# Minibinder mutations against a Paenibacillus LytR family regulator

A tryptophan on a loop was the bulkiest residue at this site on a LytR family transcriptional regulator from Paenibacillus. The target sequence may represent one domain of the protein.

Target sequence: MKMIVTRDPNNDTEWIELDFEDVVAIQSWDRTVILHTAEEQFYPVLPILSNMEKVMERFGFRKLDRTNLVNVNKIKHYDFEQALVFFEAPVTNKSKYATISYRENSKLKHEIQRWIEQNVSKPDEPR

Starting minibinder, 93 residues: SKSVSELFEAFILMAQQAGNIEDVVEIVVVIIKRAELSDLAELVERIFKYIESQYGPEKALEIIEKTIKKLKKNGSDPEKIKIAKEVYEKYKN

This is the structural model for those sequences.
């Protein structure tokens, strides 16, 4: 599934077709939505549509923190002590990550580990 | 600037994500905002025909009517609003 996005939230003169399957995390802050891929960030041209919760669930998005939706199919590494998930392995100091709330970290520890086992044993397919 | 075909293809792609008619209204507003005045009548007509084929004529008229109301509320280009109204009136009768 493709989305229409821009690289500049204040200037939408360059529309880009983003494959939603490449989105690792969605960050929401007030009226700003940020779509993260492993290496870049984009901004949707449209506000998030009412049916997007179902679409996000289909693609594997879960809310692990108050402001973040994380694609659990893209998690490659989990640091339980710091309550962080990463979208690549091995992890470097430049690796993108998403935070997990204290409550969700305790609740979902084993489930996150199971997701990672699935994600690393089955390579991502090109779209 | 984007062509009629490019804007219509973008509309189709976005409309596939719509869960109700209010989502379709938001999409049409965004598409109209990006369109050139010279292309707008053709674009709105193609959008109307697509919505009519998906939701029927009554829903299509409702969606375009709501689009016009939202364009007015947002302070959009009066000439674009006029063109959208002309297309709406063409298909209302």
């Amino acid at each position: 599934m493709k989305m229409i996005v821009t690289r500049d939230p204040n200037n939408d003169t360059e529309w880009i077709e983003l494959d939603f399957e490449d989105v690792v995390a969605i960050q929401s802050w007030d009226r700003t939505v940020i779509l993260h891929t492993a290496e870049e960030q984009f901004y949707p041209v449209l506000p998030i549509l009412s049916n997007m919760e179902k679409v996000m669930e289909r693609f594997g998005f879960r809310k692990l923190d108050r402001t973040n939706l994380v694609n659990v199919n893209k998690i490659k590494h989990y640091d339980f002590e710091q309550a962080l998930v990463f979208f690549e392995a091995p992890v470097t100091n430049k690796s993108k990550y998403a935070t997990i709330s204290y409550r969700e970290n305790s609740k979902l520890k084993h489930e996150i580990q199971r997701w990672i086992e699935q994600n690393v044993s089955k390579p991502d397919e090109p779209r | 600037s984007k062509s009629v075909s490019e804007l219509f293809e973008a509309f189709i792609l976005m409309a596939q994500q719509a869960g109700n008619i209010e989502d379709v209204v938001e999409i049409v507003v965004v598409i109209i905002k990006r369109a050139e005045l010279s292309d707008l009548a053709e674009l709105v007509e193609r959008i109307f025909k697509y919505i009519e084929s998906q939701y029927g004529p009554e829903k299509a008229l409702e969606i375009i009517e709501k689009t016009i109301k939202k364009l007015k509320k947002n302070g959009s280009d009066p000439e674009k609003i006029k063109i959208a109204k002309e297309v709406y009136e063409k298909y209302k009768n």

All structures and binding outcomes described here came from computation, and none was measured. Each mutant was compared with its parent, the best design up to that point. The starting design had no reliably modelled binding pose.

## P57R

P57R, in the binder's fourth helix, left predicted affinity about the same. The arginine found no lasting contact with the target, and the mutation was dropped.

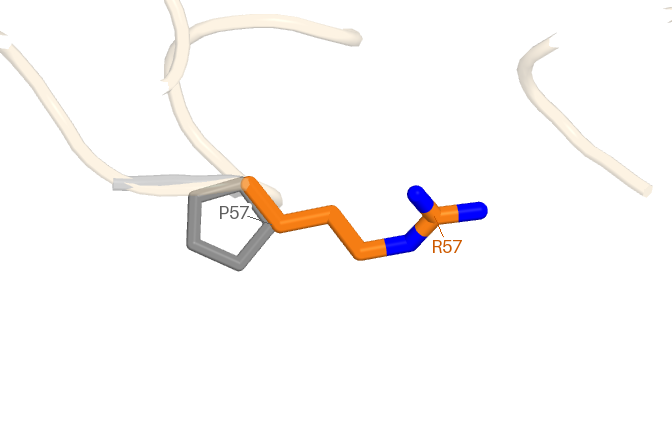
P57R, with no target residue near enough to draw; close-ups show the old side chain in gray, the new one in orange and target residues in blue. Each close-up shows one of several predicted models, with close polar atoms joined by dashes; a bond that most other predictions lack is treated as absent in the text.

## K2W, M14F and I27M

Together, K2W in the binder's N-terminal loop, M14F in helix 1 and I27M in helix 2 were predicted to be harmful. Neither parent nor mutant had a dependable pose, so contacts could not explain the loss. None was kept.

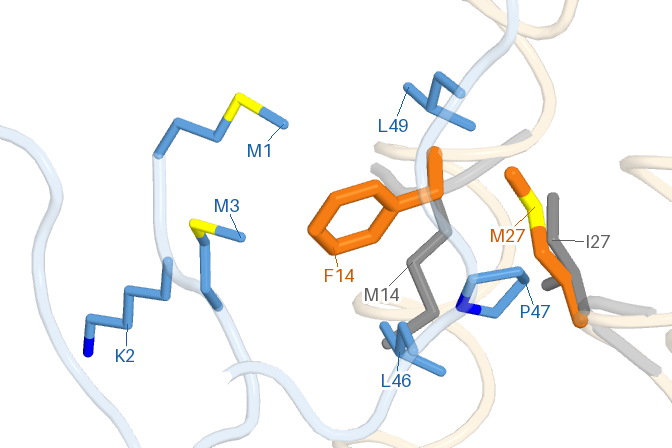
M14F and I27M near target Met3, Leu46, Pro47 and Leu49, with the old binder superposed on the new pose.

## E26K

With E26K in helix 2, predicted affinity hardly moved. The lysine only grazed target Pro47, so reversing the charge seemed to offer little, and the parent stayed.

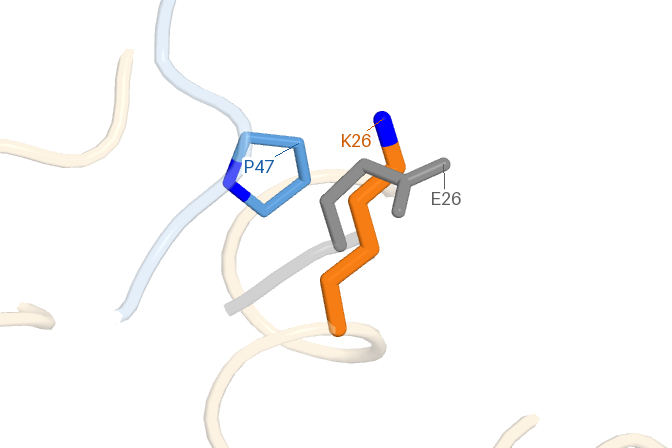
E26K beside target Pro47.

## I27H

The helix 2 mutant I27H was predicted to bind worse and was discarded. It traded a hydrophobic side chain for a more polar ring, but with the pose still uncertain, no contact accounted for the result.

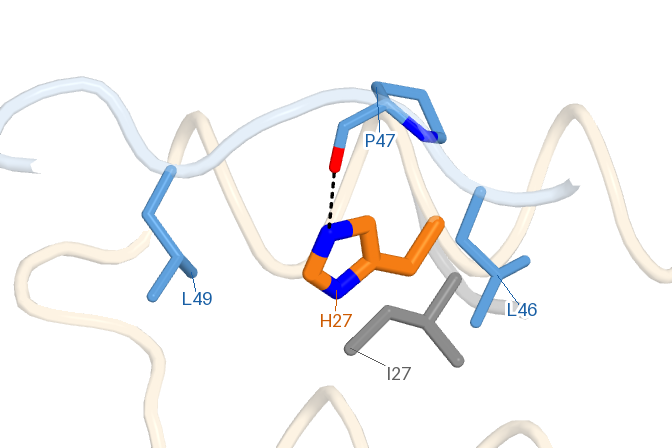
I27H with target Leu46, Pro47 and Leu49.

## G19Q

G19Q, in the loop between the binder's first two helices, was predicted to be harmless. The glutamine lay against target Ser50 and Asn51, but these contacts brought no evident gain, and glycine remained.

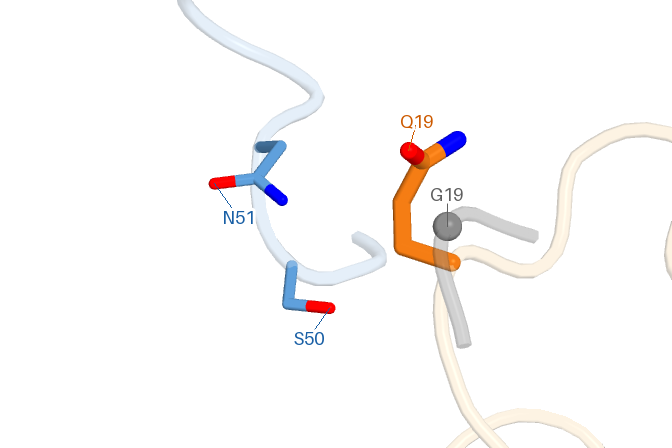
G19Q next to target Ser50 and Asn51.

## M14L

M14L in helix 1 was expected to enhance affinity. Where the parent had lacked a clear pose, binder Leu14 now packed against target Ile4, on a strand, and Leu46, on a loop. Leucine is less flexible than methionine and may have settled more readily between these aliphatic side chains. This mutant became the parent.

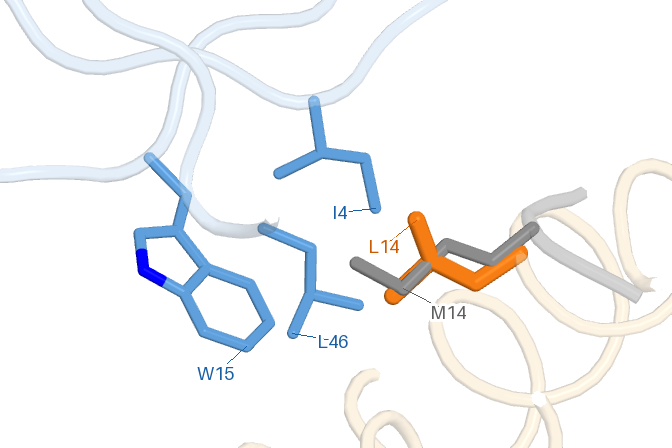
M14L among target Ile4, Trp15 and Leu46.

## Q17F

Predicted affinity rose with Q17F, at the end of helix 1. The glutamine had touched target Leu49 and Met52 and hydrogen-bonded to the backbone of target Lys2. Phenylalanine gave up that bond, kept both packing partners and added target Met3, Phe20 and Val55. A backbone-to-backbone hydrogen bond with target Asn51 survived.

Nearby, binder Ala10, Gln16 and Glu26 gained contacts with target Ile4, Met1 and Leu46, respectively, while binder Leu13 lost target Lys2 and binder Leu14 lost target Leu46. Filling a hydrophobic pocket with an aromatic ring probably outweighed the lost bond. Q17F was carried forward.

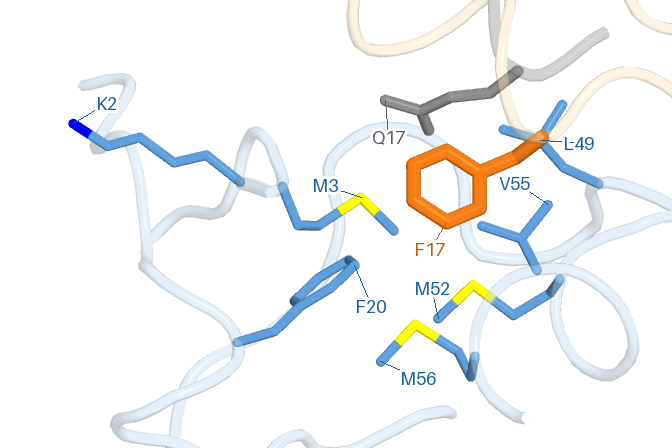
Q17F with target Lys2, Met3, Phe20, Leu49, Met52 and Val55.

## L13I and R34K

The mutant combining L13I in helix 1 with R34K in helix 2 was predicted to bind better. Binder Ile13 kept the leucine's contacts with target Ile4 and Glu17 and also reached target Lys2 and Met3. Binder Lys34, like the arginine, rested on target Trp15 and hydrogen-bonded to the backbone of target Thr13, and it added a bond to the backbone of target Asp12. Either the broader strand packing or the extra bond could have helped. Both mutations entered the parent.

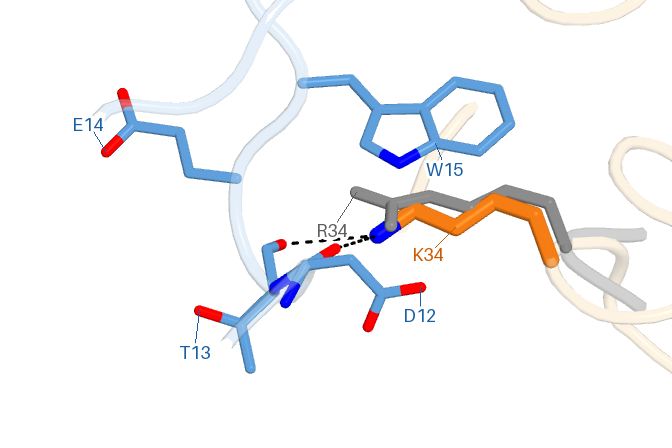
R34K beside target Asp12, Thr13, Glu14 and Trp15.

## A10V

A10V in helix 1 made little difference to predicted affinity. Valine touched target Ile4 and Trp15 just as alanine had, while binder Ile31 lost contact with that tryptophan. The extra bulk found no new partner, and alanine was retained.

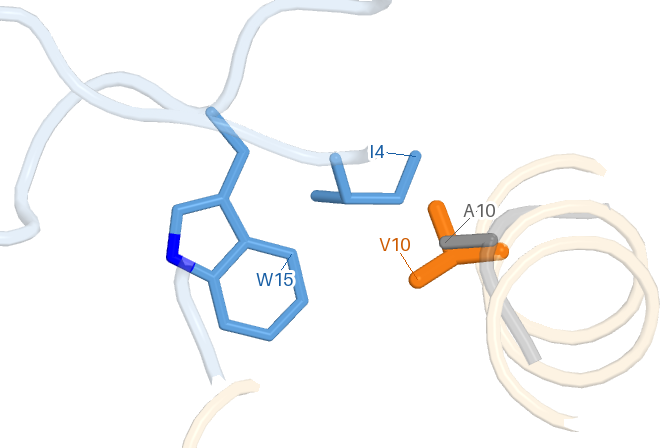
A10V with target Ile4 and Trp15.

## I13E, L14W and D23I

Predicted affinity fell sharply when I13E and L14W in helix 1 were combined with D23I in helix 2. The mutant no longer had a reliable pose. In the parent, binder Ile13 had covered target Lys2, Met3, Ile4 and Glu17, binder Leu14 had touched target Ile4, and binder Asp23 had packed on target Leu49 and hydrogen-bonded to Ser50.

A new negative charge beside target Glu17, an oversized ring or the lost hydrogen bonds could each have contributed. Their effects could not be separated, and all were rejected.

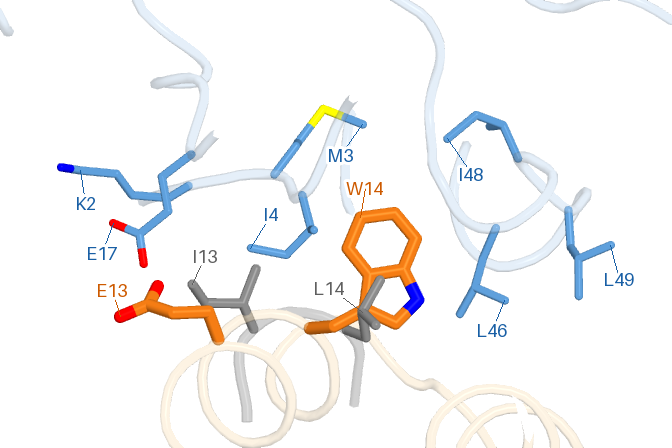
L14W and I13E near target Lys2, Met3, Ile4, Glu17 and Leu46.

## I31V

Shortening a helix 2 side chain with I31V was predicted to be harmless. Valine still reached target Trp15, suggesting that the extra methyl group mattered little. The parent kept isoleucine.

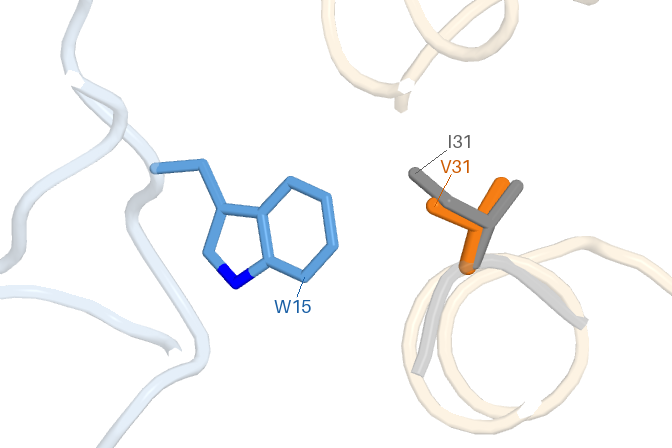
I31V against target Trp15.

## K34N

K34N in helix 2 was predicted to bind about as well as the parent. Asparagine stayed against target Trp15 but lost the lysine's hydrogen bonds to the backbone of target Asp12 and Thr13. Those bonds therefore seemed dispensable, hinting that L13I had mattered more in the earlier pair. Lysine stayed.

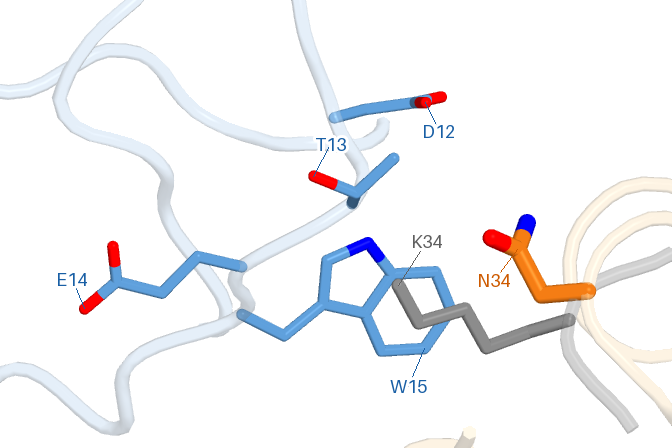
K34N beside target Asp12, Thr13, Glu14 and Trp15.

## D23L

D23L, early in helix 2, was expected to reduce affinity greatly. The aspartate had packed on target Leu49 and hydrogen-bonded to both the backbone and side chain of target Ser50. Leucine cannot make those bonds and only brushed target Ile48 and Ser50. Binder Phe17 and Ile27 also lost target Leu49, although the phenylalanine picked up target Met56.

The aspartate probably positioned this target loop for the surrounding hydrophobic packing, a reading also consistent with the mutant containing D23I. D23L was discarded.

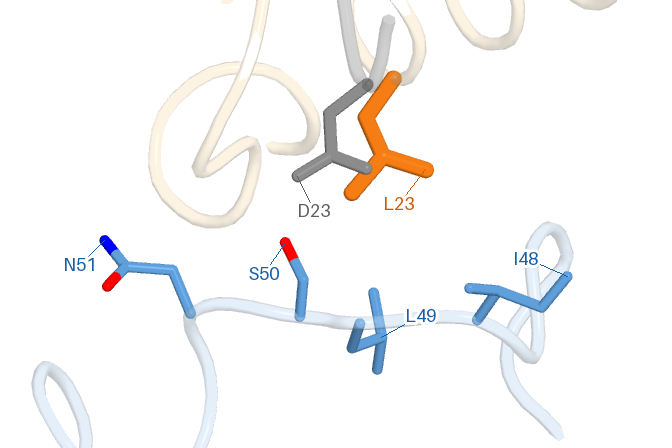
D23L with target Ile48, Leu49, Ser50 and Asn51.

## K2M, E9R and L14F

K2M in the N-terminal loop, with E9R and L14F in helix 1, was predicted to be helpful. Binder Met2 packed on target Trp15, which the lysine had scarcely reached. Binder Glu9 had sat near the like charge of target Glu17, whereas arginine packed against it and formed a salt bridge, despite lying close to positively charged target Lys2. Binder Phe14 kept the leucine's contact with target Ile4 and added Trp15, Val45 and Leu46. Binder Lys34 lost its bond to target Asp12.

Better charge pairing and fuller hydrophobic coverage were both plausible causes, but no mutation was isolated. Phenylalanine at position 14 had also appeared in an earlier, weaker-ranked triple mutant, so its value may have depended on its neighbours. All three were carried forward.

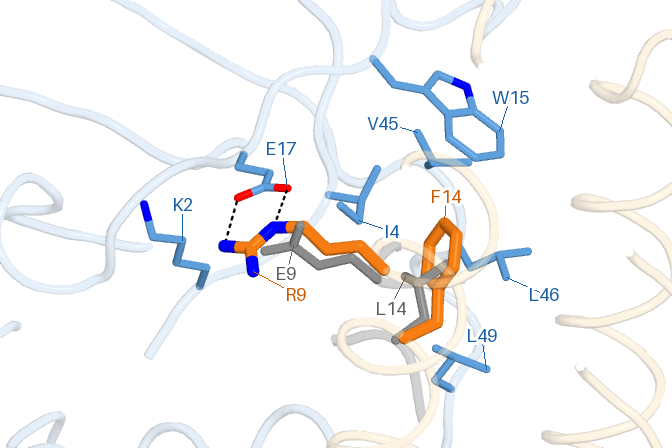
L14F and E9R with target Lys2, Ile4, Trp15, Glu17, Val45 and Leu46.

## K85R

K85R in helix 5 had no appreciable effect on predicted affinity. Neither side chain made steady contact with the target, and the mutation was not kept.

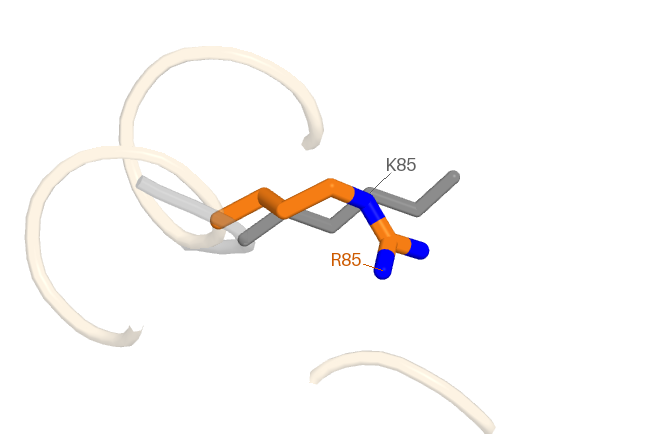
K85R, with no target residue within drawing range.

## E26A and T67A

Predicted affinity held level with E26A in helix 2 and T67A in helix 4. Binder Glu26 had packed on target Ile48, while alanine only skimmed Leu46 and Ile48. Binder position 67 had no lasting target contact in either form. The parent was unchanged.

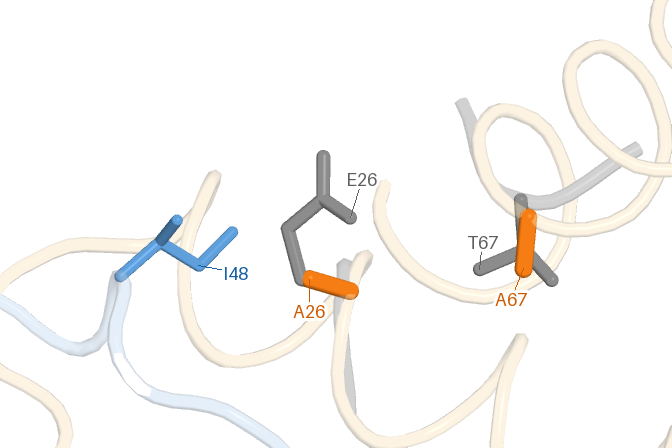
E26A and T67A, with target Ile48 drawn.

## I27D

The helix 2 mutant I27D was predicted to bind far worse. Isoleucine had packed against target Leu46 and Leu49, but aspartate barely reached Leu46. Hydrogen bonds from binder Phe17 and Ala18 to target Asn51 disappeared, as did the bond from binder Asp23 to the backbone of target Ser50.

A charge against these leucines probably unsettled the whole loop contact. The earlier I27H result also fitted a preference for a nonpolar side chain, and isoleucine was retained.

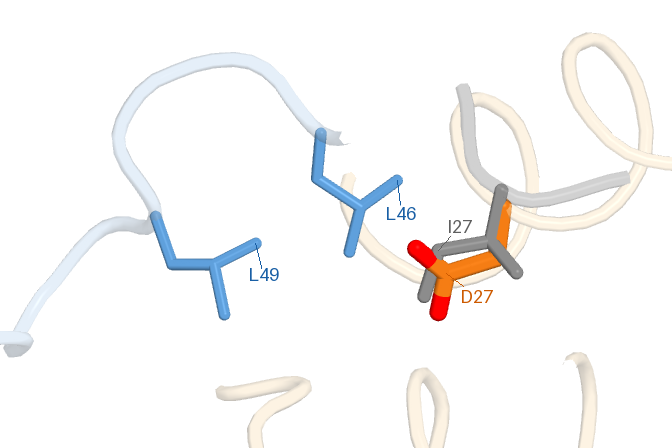
I27D facing target Leu46 and Leu49.

## E26A

On its own, E26A in helix 2 was predicted to be harmless. Packing on target Ile48 again dwindled to light contact with Leu46 and Ile48, and binder Lys34 regained its bond to the backbone of target Asp12. Together with E26K, this suggested a tolerant position. The mutation was not adopted.

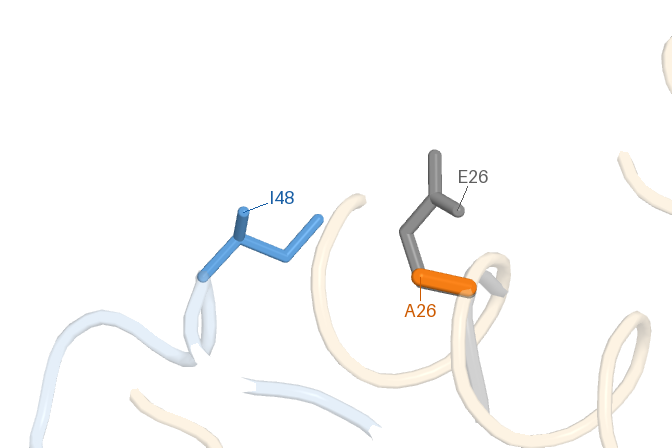
E26A beside target Ile48.

## A10V

In the current parent, the helix 1 mutation A10V was expected to reduce affinity. Valine kept the alanine's contacts with target Ile4 and Trp15, but binder Phe14 and Ile31 both lost the tryptophan. The same mutation had been neutral when binder position 14 was leucine, so the more tightly filled interface may have left no room for a branched side chain. Alanine stayed.

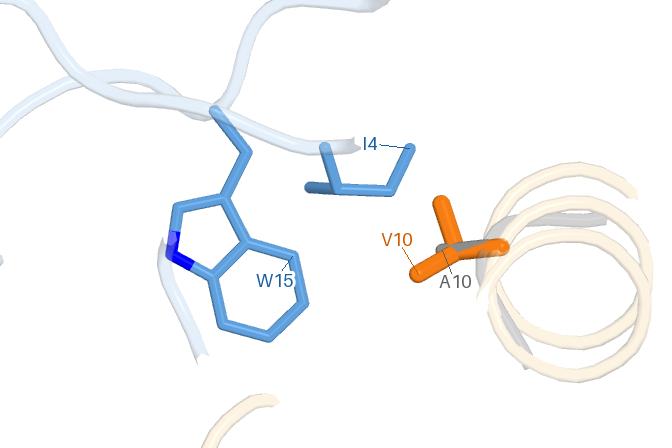
A10V between target Ile4 and Trp15.

## The resulting design

The best design was the mutant made with K2M, E9R and L14F. Relative to the start, it carried K2M, E9R, L13I, M14F, Q17F and R34K. It had a confidently modelled interface and was predicted to bind far better.

Final sequence: SMSVSELFRAFIIFAQFAGNIEDVVEIVVVIIKKAELSDLAELVERIFKYIESQYGPEKALEIIEKTIKKLKKNGSDPEKIKIAKEVYEKYKN

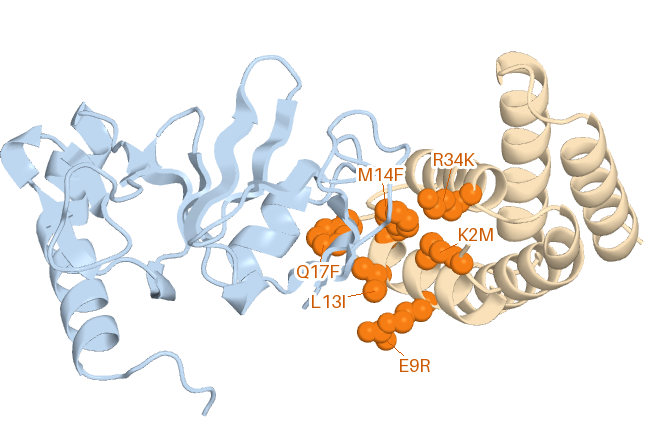
The whole final complex, with the target in pale blue, the binder in pale orange and side chains that differ from the start as orange spheres.

## What the predictions favored

The predictions favored hydrophobic packing by the binder's first two helices. Binder position 17 suited phenylalanine, in the pocket of target Met3, Phe20, Leu49, Met52 and Val55. Position 27 suited isoleucine against target Leu46 and Leu49. Binder Ile13 and Phe14 covered the surface around target Ile4, while binder Met2, Phe14, Val30, Ile31 and Lys34 surrounded target Trp15, with a small alanine preferred at position 10.

The clearest polar preference was binder Asp23, bonded to target Ser50 and accompanied by backbone hydrogen bonds from binder residues 17 to 19 to target Ser50 and Asn51. Binder Arg9 complemented target Glu17, though like Met2, Ile13 and Phe14 it was never tested alone.

Binder positions 26, 31 and 34 tolerated the substitutions tried, and changes at 57, 67 and 85 offered nothing. The predictions argued against a hydrophobic replacement for binder Asp23, a polar or charged residue at 27, and extra bulk at 10 once its neighbours were large.